# Lecture notes: designing a three-helix minibinder against a cupin domain-containing protein

The target is a cupin domain-containing protein from Alphaproteobacteria, and the binder is a 77-residue minibinder that approaches it with three helices. Cupins are known for a conserved beta-barrel fold. The site used here lies mostly on loops, with a few strand residues beside them, and it poses a mixed chemical problem. Greasy side chains sit close to charged ones of both signs, and some loop backbone is open to hydrogen bonding. A binder must cover the nonpolar parts without leaving the charged and polar parts unpartnered.

No experimental data were used: the structures and the binding effects described here are all computational predictions.

Target sequence: MTRRNAALALGVLATTAFGPVLAGAQAKSPAVTVTTLFSGTETAAGQPITLPSGPVRLVVSEYVIPPGSVLPVHRHPYARYGYVQAGRLKITNVQTGLAKVFGPGDVIVEMINVWHSATPVGTATVRLLVFDQLPPGGVATELRH

Starting binder sequence: MIKNFSKEEKEEIAKQLEEFIKKLKENYESAKKAGDKEMMKRSKDKAEVHEKELKRFKEKGIISSMALITMQEYLNQ

This is the structural model for those sequences.
């Protein structure tokens, strides 16, 4: 769920039909801003986001996926979170046939235990930042027999 | 499928696959000791899949890209 309201507007409600904007003095100070890129309770397949119950190992990886390549059918037993840094990635749920394309700035909450494949769309290399939280002995990815 | 590995690459990848399979079997034993039936099944199934990959790799010099990625992600932790 990328669109739409990922960015605010109401945090600046102070700017409603609001009166004078004082030029230069108040409006231009540098400030920390926060933009919510994702907020939700479900994976890309509509499943609840669940976590391992005990201690985890955090693994952060960067996938570099050249155009024309394919990540063959696989699944993740634990929730995996992705952030698309560059390119566009099509993820196909092999069980339903439904596909979704994720582009730069999108957050992917990957499906749990669902067989899927992925491939870049277009000519740009996909760069994908990937976060796994794995229980002891957990392996992030499983292949189909 | 990835292919056309050099002799040195084939030796290294086979060694890595053997190490990964060994670790998966160790994970199975740890899960068994802990009574974790789900982890037992997952570890056993993954070991079997990667044993097939190792056999194919030794015989034909080819390996699934996903098998290679999965193994290397785990071994590099």
């Amino acid at each position: 769920m990328t669109r739409r309201n990922a960015a605010l507007a109401l945090g600046v409600l102070a700017t409603t039909a609001f009166g004078p904007v004082l030029a230069g003095a108040q409006a231009k100070s540098p400030a920390v801003t926060v933009t919510t890129l994702f907020s939700g309770t479900e994976t890309a397949a509509g499943q609840p986001i669940t976590l391992p119950s005990g201690p985890v190992r955090l693994v952060v990886s960067e996938y570099v996926i050249p155009p024309g390549s394919v990540l063959p059918v696989h699944r993740h037993p634990y929730a995996r979170y992705g952030y698309v840094q560059a390119g566009r990635l099509k993820i196909t749920n092999v069980q339903t046939g439904l596909a979704k394309v994720f582009g730069p700035g999108d957050v992917i909450v990957e499906m749990i235990n669902v067989w899927h494949s992925a491939t870049p769309v277009g000519t740009a290399t996909v760069r994908l930042l990937v976060f796994d939280q794995l229980p002891p002995g957990g392996v992030a990815t499983e292949l189909r027999h | 499928m990835i292919k056309n590995f050099s002799k040195e690459e084939k030796e290294e990848i086979a060694k890595q696959l053997e190490e990964f399979i060994k670790k998966l079997k160790e994970n199975y034993e740890s899960a068994k000791k802990a009574g974790d039936k789900e982890m037992m099944k997952r570890s056993k199934d993954k070991a079997e899949v990667h044993e097939k990959e190792l056999k194919r790799f030794k015989e034909k010099g080819i390996i699934s890209s996903m098998a290679l990625i999965t193994m290397q992600e785990y071994l590099n932790q």

In the starting model, binder helix 3 met target residues Tyr63, Leu71, Pro72 and Leu143 with Met66 and Ile69, while binder Glu73 paired with target Arg80. On helix 2, binder Arg42 and Lys46 both formed salt bridges with target Glu142. Binder helix 1 added Phe20 against target Val139 and Asn27 at target Gly137. Each variant below was built on the parent sequence, meaning the best design up to that point.

1. The first variant carried one edit, Ile69Thr, on binder helix 3. It scored far below the parent sequence. Ile69 had packed against the ring of target Tyr63, a strand residue. The model gave no reliable placement for the variant, so its new contacts cannot be read. A likely reason is that threonine, smaller and more polar, suits that aromatic neighbor less well. The starting design remained the parent.

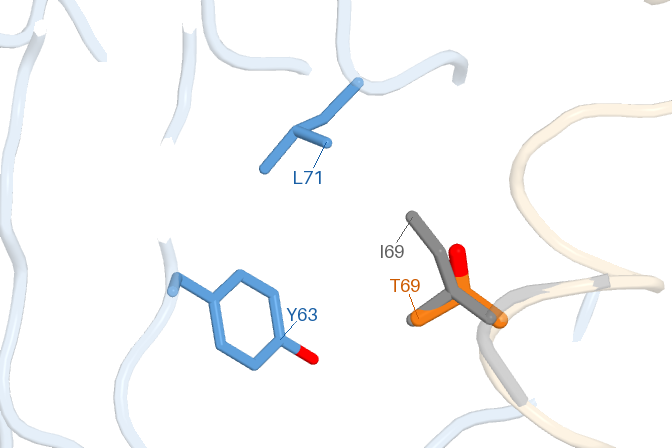
Close-up of Ile69Thr laid onto the earlier pose, with the old side chain gray, the new one orange, and target residues Tyr63 and Leu71 blue. Here and below, any dashes link polar atoms that lie close in one sampled model; a bond that most other predictions lack is treated as absent in the text.

2. The next variant made the edit Arg42Leu, on binder helix 2. It was predicted to bind far worse. Arg42 had formed a salt bridge with target Glu142, hydrogen-bonded to target Asn113 and packed on target Pro77, despite having the like charge of target Arg75 nearby. Again no trustworthy pose emerged. Leucine is uncharged and cannot replace the salt bridge or the hydrogen bond, which probably contributed. The parent sequence did not change.

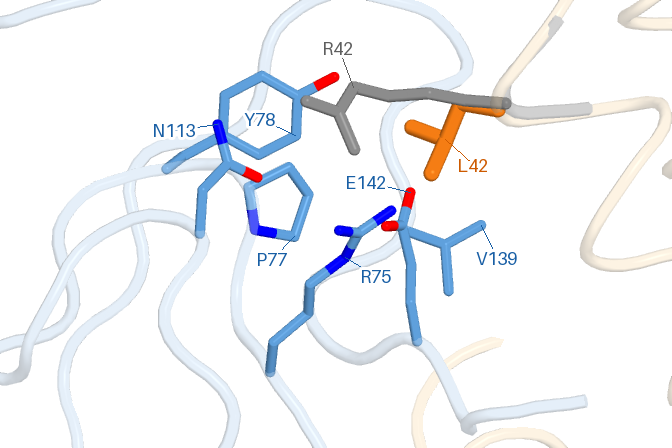
Close-up of Arg42Leu laid onto the earlier pose, with target residues Arg75, Pro77, Tyr78, Asn113, Val139 and Glu142.

3. Two neighboring edits on binder helix 3 were combined here, Glu73Asp/Tyr74Thr. The modelled interface deteriorated greatly. Glu73 had hydrogen-bonded to target Tyr63 and formed a salt bridge with target Arg80, while Tyr74 had packed on target Val139. The variant's pose was too uncertain to show what replaced these contacts. Aspartate keeps the charge on a shorter side chain and threonine removes an aromatic ring, so either edit could plausibly have hurt. The parent stayed as it was.

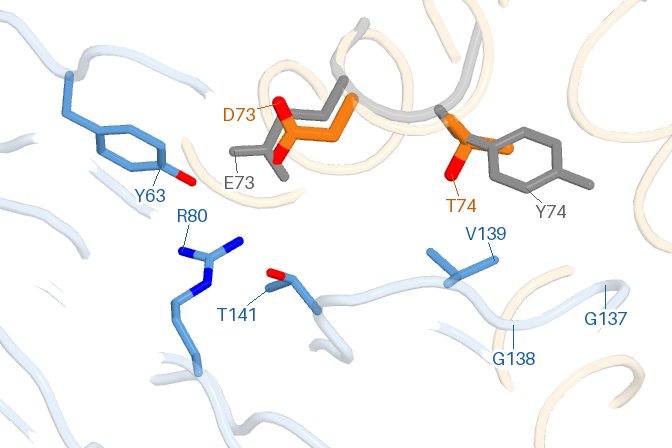
Close-up of Glu73Asp/Tyr74Thr laid onto the earlier pose, with target residues Tyr63, Arg80, Gly137, Gly138, Val139 and Thr141.

4. This variant joined Phe20Tyr, on binder helix 1, to Ser64Tyr, in the loop before helix 3. It fell far short of the parent sequence in the predictions. Phe20 had packed on target Val139, and Ser64 had made only marginal contact with target Leu143. With no dependable pose, the contacts cannot explain the result or divide it between the edits. The starting design was kept.

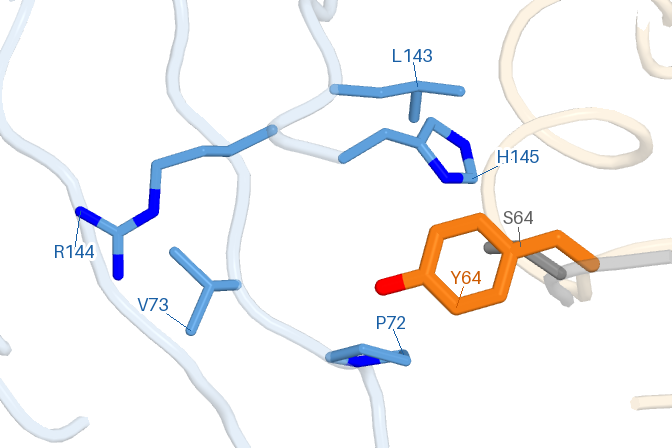
Close-up of Ser64Tyr, with target residues Pro72, Val73, Leu143, Arg144 and His145.

5. Both edits in Lys46Arg/Val49Ala lay on binder helix 2. The pair was predicted to impair binding severely. Lys46 had packed on target Val139 and Glu142 and formed a salt bridge with the latter; Val49 had packed on target Leu143 and His145. The new contacts could not be resolved. Arginine preserves the positive charge, whereas alanine offers less nonpolar surface, so the loss at position 49 may have mattered, though the pair does not prove it. The parent was unchanged.

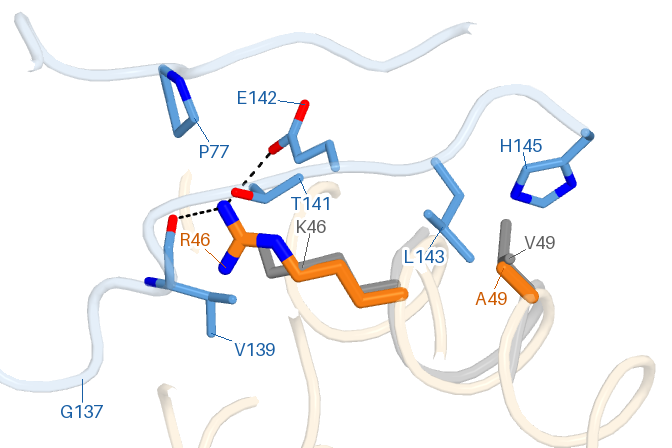
Close-up of Lys46Arg/Val49Ala, with target residues Pro77, Gly137, Val139, Thr141, Glu142, Leu143 and His145.

6. Position 46 on binder helix 2 was edited alone in Lys46Gln. This variant scored far above the parent sequence. The salt bridge to target Glu142 and the packing on target Val139 were gone, but Gln46 still packed on Glu142 and its side chain hydrogen-bonded to the backbone of target Leu143. Elsewhere, binder His50 now packed on Leu143 and binder Glu73 gained a hydrogen bond to target Thr141, while binder Arg42 no longer packed on Glu142. A neutral, polar side chain seems to suit this spot, perhaps through the new backbone hydrogen bond. Lys46Gln was carried forward into a new parent sequence.

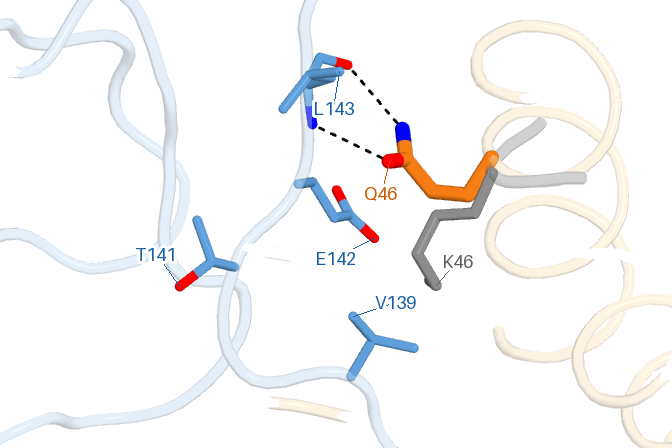
Close-up of Lys46Gln, with target residues Val139, Thr141, Glu142 and Leu143.

7. On binder helix 3, the edit Tyr74Phe removed a single hydroxyl group. The variant scored about level with the parent sequence. Tyr74 had packed on target Val139, and Phe74 did the same. The shared aromatic ring probably accounts for the match, with the hydroxyl adding little that the prediction could detect. The parent with Gln46 was retained.

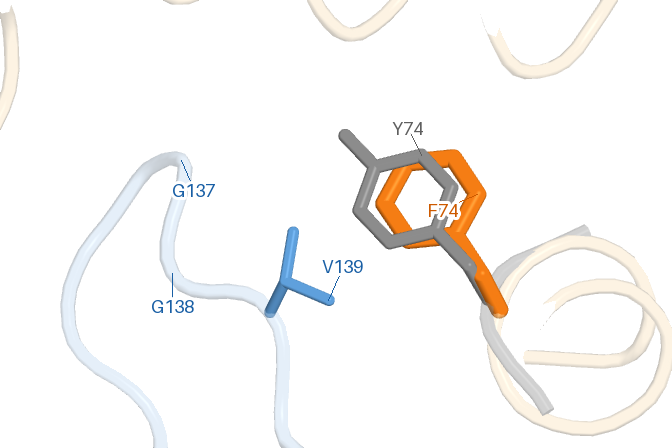
Close-up of Tyr74Phe, with target residues Gly137, Gly138 and Val139.

8. Here Asn27Ser on binder helix 1 was paired with Met66Trp on helix 3. The variant was predicted to bind far worse. Asn27 had packed on target Gly137 and hydrogen-bonded to its backbone; Ser27 kept only a faint contact. Trp66 held Met66's packing on target Leu71, Pro72, His74 and Leu143, and added Thr141 plus hydrogen bonds to His74 and the Pro72 backbone. Binder Thr70, however, lost its packing on Leu143. Serine's smaller size may explain the loss at Gly137, but the two edits cannot be separated. The parent stood.

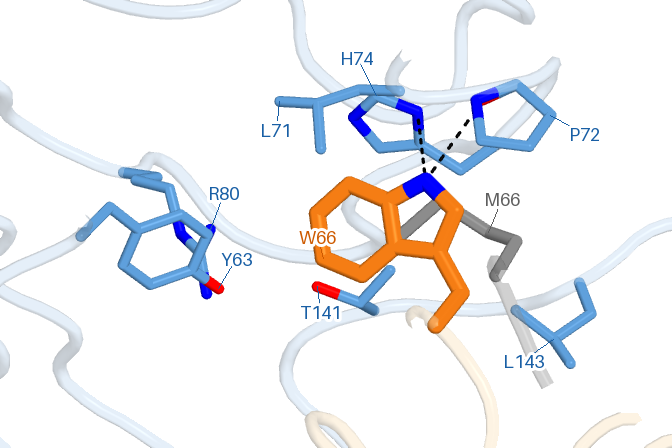
Close-up of Met66Trp, with target residues Tyr63, Leu71, Pro72, His74, Arg80, Thr141 and Leu143.

9. Two more helix 2 edits were combined in Glu48Ser/Lys52Arg. Predicted binding was essentially unchanged. Glu48 had only grazed target His145, and Ser48 made no steady contact. Lys52 had packed on and hydrogen-bonded to that same histidine, whereas Arg52 touched it lightly. The pair suggests that these particular contacts at His145 count for little, unless two opposing effects canceled. Neither edit was carried forward.

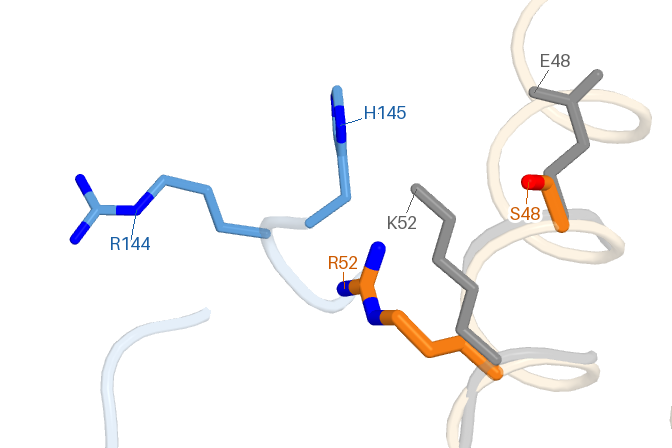
Close-up of Glu48Ser/Lys52Arg, with target residues Arg144 and His145.

10. The variant Gln46Ser/Val49Glu again edited binder helix 2. It scored below the parent sequence, a plain drop rather than a collapse. Ser46 lost the packing on target Glu142 and the hydrogen bond to the Leu143 backbone, leaving a slight contact with target Val139. Glu49 still packed on target Leu143 and His145 and gained a hydrogen bond to His145. Serine's shorter side chain may be the weaker link, but the edits were not tested apart. The parent kept Gln46 and Val49.

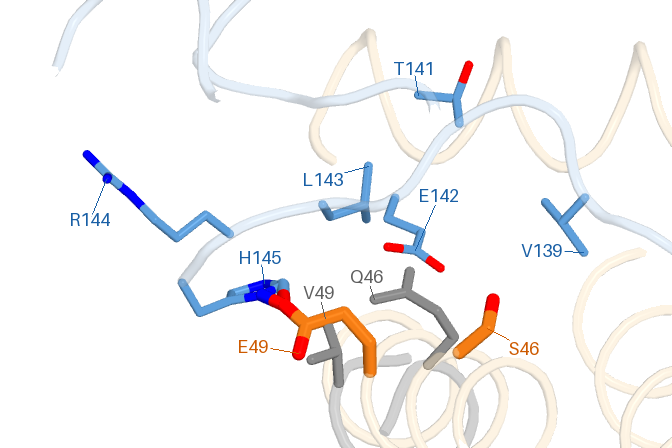
Close-up of Gln46Ser/Val49Glu, with target residues Val139, Thr141, Glu142, Leu143, Arg144 and His145.

11. Next came Gln46Leu/Glu48His, also on binder helix 2. The modelled interface deteriorated clearly, though not drastically. Leu46 packed on target Val139 and Glu142 but lost the hydrogen bond to the Leu143 backbone, and His48 gave up a marginal contact with target His145. Binder Gln77 gained a hydrogen bond to target Arg57. Leucine's nonpolar side chain cannot hydrogen-bond, a plausible reason for the decline, with some doubt left by the second edit. The parent sequence was unaltered.

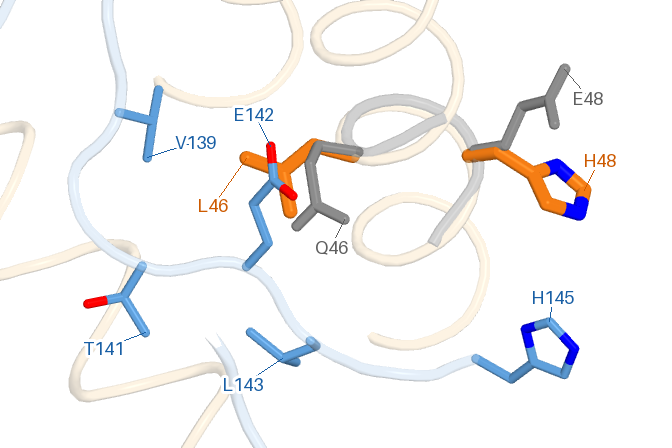
Close-up of Gln46Leu/Glu48His, with target residues Val139, Thr141, Glu142, Leu143 and His145.

12. Gln46Trp on binder helix 2 was joined with Glu73Ala on helix 3. This variant ranked far below the parent in predicted binding. Trp46 packed widely, on target Tyr78, Gly138, Val139 and Glu142, and hydrogen-bonded to Glu142. Yet binder Arg42 lost its packing on target Pro77 and its hydrogen bond to target Asn113. Ala73 lost the hydrogen bonds to target Tyr63 and Thr141 and the salt bridge with Arg80. Tryptophan's bulk may have disturbed Arg42, but the share of each edit is unknown. The parent remained in place.

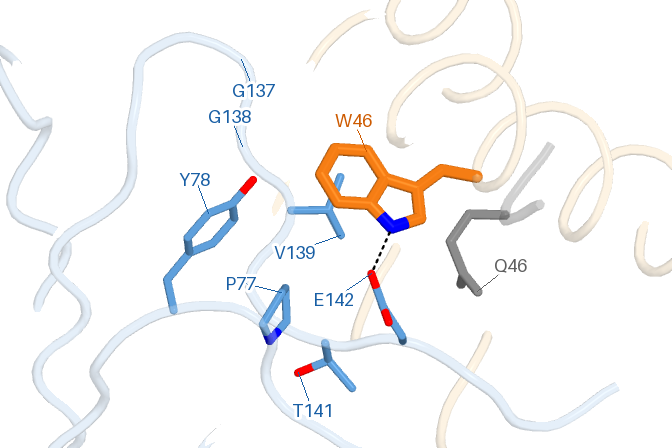
Close-up of Gln46Trp, with target residues Pro77, Tyr78, Gly137, Gly138, Val139, Thr141 and Glu142.

13. Two helix 3 edits made up Met66Gly/Glu73Ile. Together they were predicted to impair binding strongly. Gly66 kept only slight contact with target Pro72 and Leu143, losing Met66's packing there and on Leu71 and His74. Ile73 packed on target Tyr63 but gave up the salt bridge with Arg80 and the hydrogen bonds to Tyr63 and Thr141. Glycine has almost no side chain with which to cover a greasy patch, which probably mattered, though the pair leaves the shares open. The parent was kept.

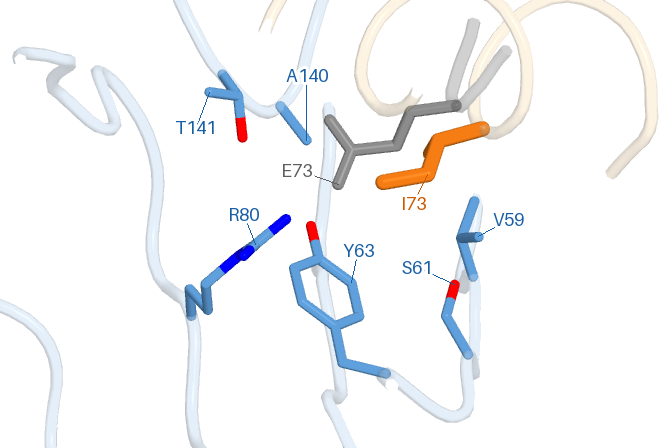
Close-up of Glu73Ile, with target residues Val59, Ser61, Tyr63, Arg80, Ala140 and Thr141.

14. The pair Ser65Trp/Tyr74Ser also fell on binder helix 3. The variant scored far below the parent sequence. Trp65 packed on target Val70, Leu71 and Pro72 and hydrogen-bonded to the Val70 backbone, where Ser65 had made only light contact. Ser74, in turn, lost the packing on target Val139. The added contacts did not rescue the design; losing the aromatic ring at position 74 is a reasonable suspect, not an isolated cause. The parent carried on unchanged.

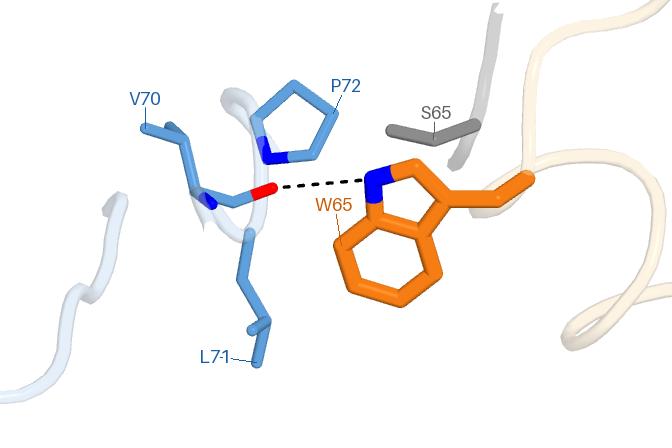
Close-up of Ser65Trp, with target residues Val70, Leu71 and Pro72.

15. Asp45Tyr on binder helix 2 was combined with Thr70His on helix 3. Predicted binding was much worse. Tyr45 packed on target His145 and hydrogen-bonded to its backbone, where Asp45 had made only a marginal contact. His70 retained Thr70's packing on target Thr141 and Leu143 and added a hydrogen bond to the Thr141 backbone. The listed contacts therefore do not explain the result. Neither edit entered the parent.

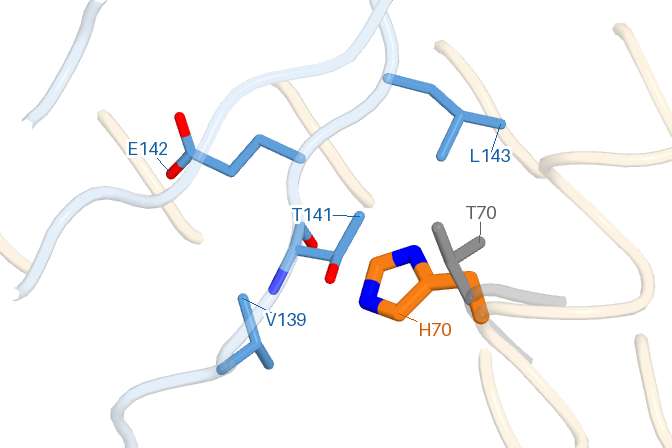
Close-up of Thr70His, with target residues Val139, Thr141, Glu142 and Leu143.

16. Position 42 on binder helix 2 was revisited with a single edit, Arg42Lys. The variant was predicted to bind far worse than the parent sequence. Lys42 retained the salt bridge with target Glu142 but lost the packing on target Pro77 and the hydrogen bond to target Asn113. Binder Thr70 also stopped packing on target Leu143. Positive charge alone thus appears insufficient here; arginine's larger, more versatile hydrogen-bonding group seems to matter as well. The parent retained Arg42.

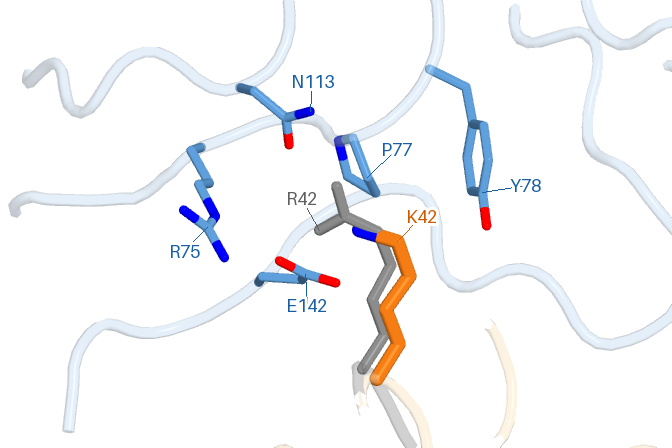
Close-up of Arg42Lys, with target residues Arg75, Pro77, Tyr78, Asn113 and Glu142.

17. This variant combined Glu53Gln, on binder helix 2, with Glu73Tyr, on helix 3. Its score was about the same as the parent's. Gln53 lost a marginal contact with target Leu143. Tyr73 gave up the salt bridge with target Arg80 and the hydrogen bonds to Tyr63 and Thr141, but packed on target Val59 and Ala140 and hydrogen-bonded to target Asp132. An aromatic residue with a polar group may offer a different, comparable solution at position 73. The parent was not replaced.

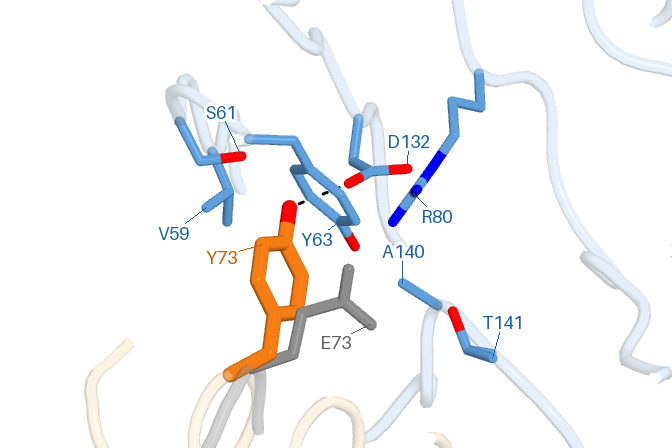
Close-up of Glu73Tyr, with target residues Val59, Ser61, Tyr63, Arg80, Asp132, Ala140 and Thr141.

18. Asn27Phe on binder helix 1 was tested together with Gln46Leu on helix 2. The modelled interface deteriorated severely. Phe27 still packed on target Gly137 but lost the hydrogen bond to its backbone. Leu46 packed on target Val139 and Glu142 without the hydrogen bond to the Leu143 backbone. Both replacements exchanged a polar side chain for a nonpolar one, which may be the common fault, though neither was isolated. The parent sequence held.

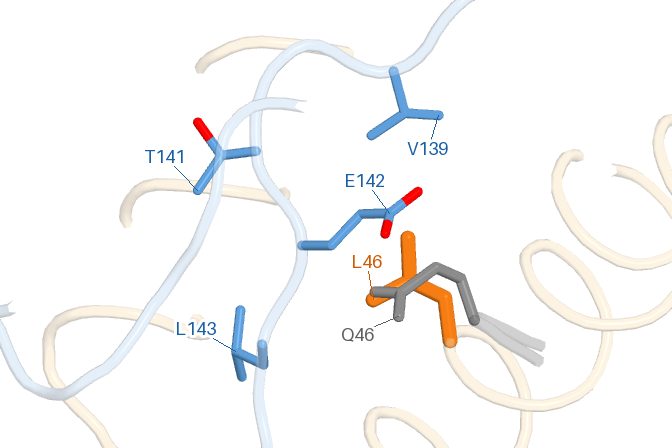
Close-up of Gln46Leu, with target residues Val139, Thr141, Glu142 and Leu143.

19. The last variant paired two binder helix 2 edits, His50Ser/Glu53Tyr. It scored above the parent sequence, by a plain margin. Ser50 reduced the packing on target Leu143 to a faint contact, while Tyr53 hydrogen-bonded to the backbone of target Arg144. Elsewhere, binder Met39 packed on target Pro135, binder Asp45 hydrogen-bonded to target His145, and binder Ala67 packed on Leu143. Tyrosine's polar ring may have supplied the useful new contact, but the credit belongs to the pair. Both edits were carried forward.

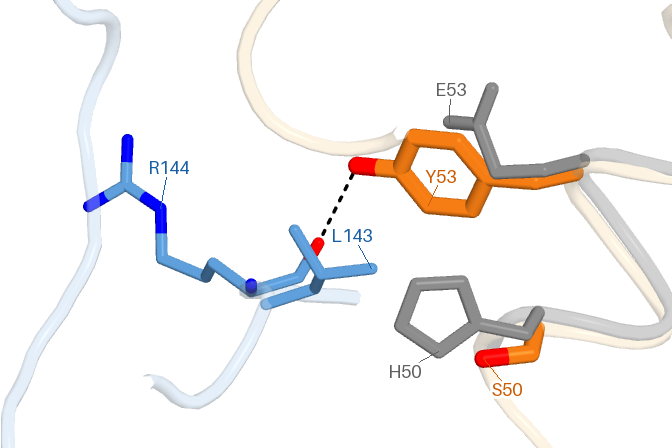
Close-up of His50Ser/Glu53Tyr, with target residues Leu143 and Arg144.

The variant from the final trial was the overall best. It differed from the starting design by Lys46Gln/His50Ser/Glu53Tyr and was predicted to bind far better than that start, with a confidently modelled interface. Whether it binds in reality is unknown.

Final binder sequence: MIKNFSKEEKEEIAKQLEEFIKKLKENYESAKKAGDKEMMKRSKDQAEVSEKYLKRFKEKGIISSMALITMQEYLNQ

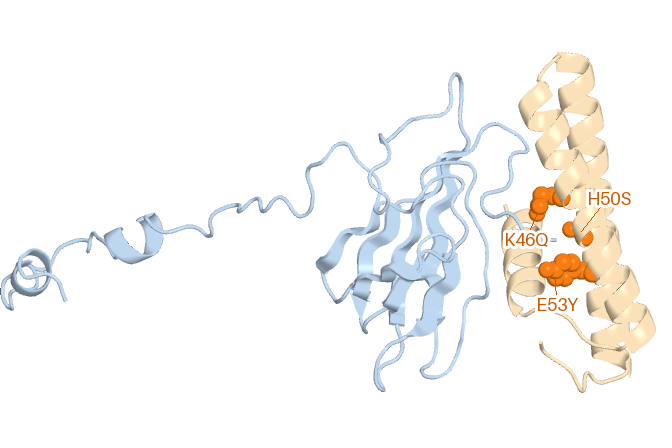
The whole final complex, with the target pale blue, the binder pale orange, and the side chains that differ from the start shown as orange spheres.

What does this target want from a binder? The predictions most clearly favor arginine at binder position 42, facing target Glu142, Asn113 and Pro77: leucine and lysine each failed there alone. They also favor isoleucine over threonine at position 69, against target Tyr63, and glutamine over lysine at position 46, near Glu142 and the Leu143 backbone. Serine, leucine and tryptophan at 46 all did worse than glutamine, but always alongside another edit.

Position 74 favors an aromatic side chain against target Val139, with tyrosine and phenylalanine predicted to be about equal. Position 73 accepts glutamate, facing target Tyr63 and Arg80, and apparently tyrosine; aspartate, alanine and isoleucine appeared only in pairs that lost. More tentatively, the predictions favor keeping Asn27 at target Gly137, Met66 on the Leu71, Pro72 and Leu143 patch, and Val49 beside Leu143 and His145. Tyr53 with Ser50 is favored as a pair.

The things to avoid are nonpolar replacements where a polar group meets the target, and small side chains where greasy surface needs covering. A longer contact list is no guarantee either: several variants gained contacts and still scored far lower.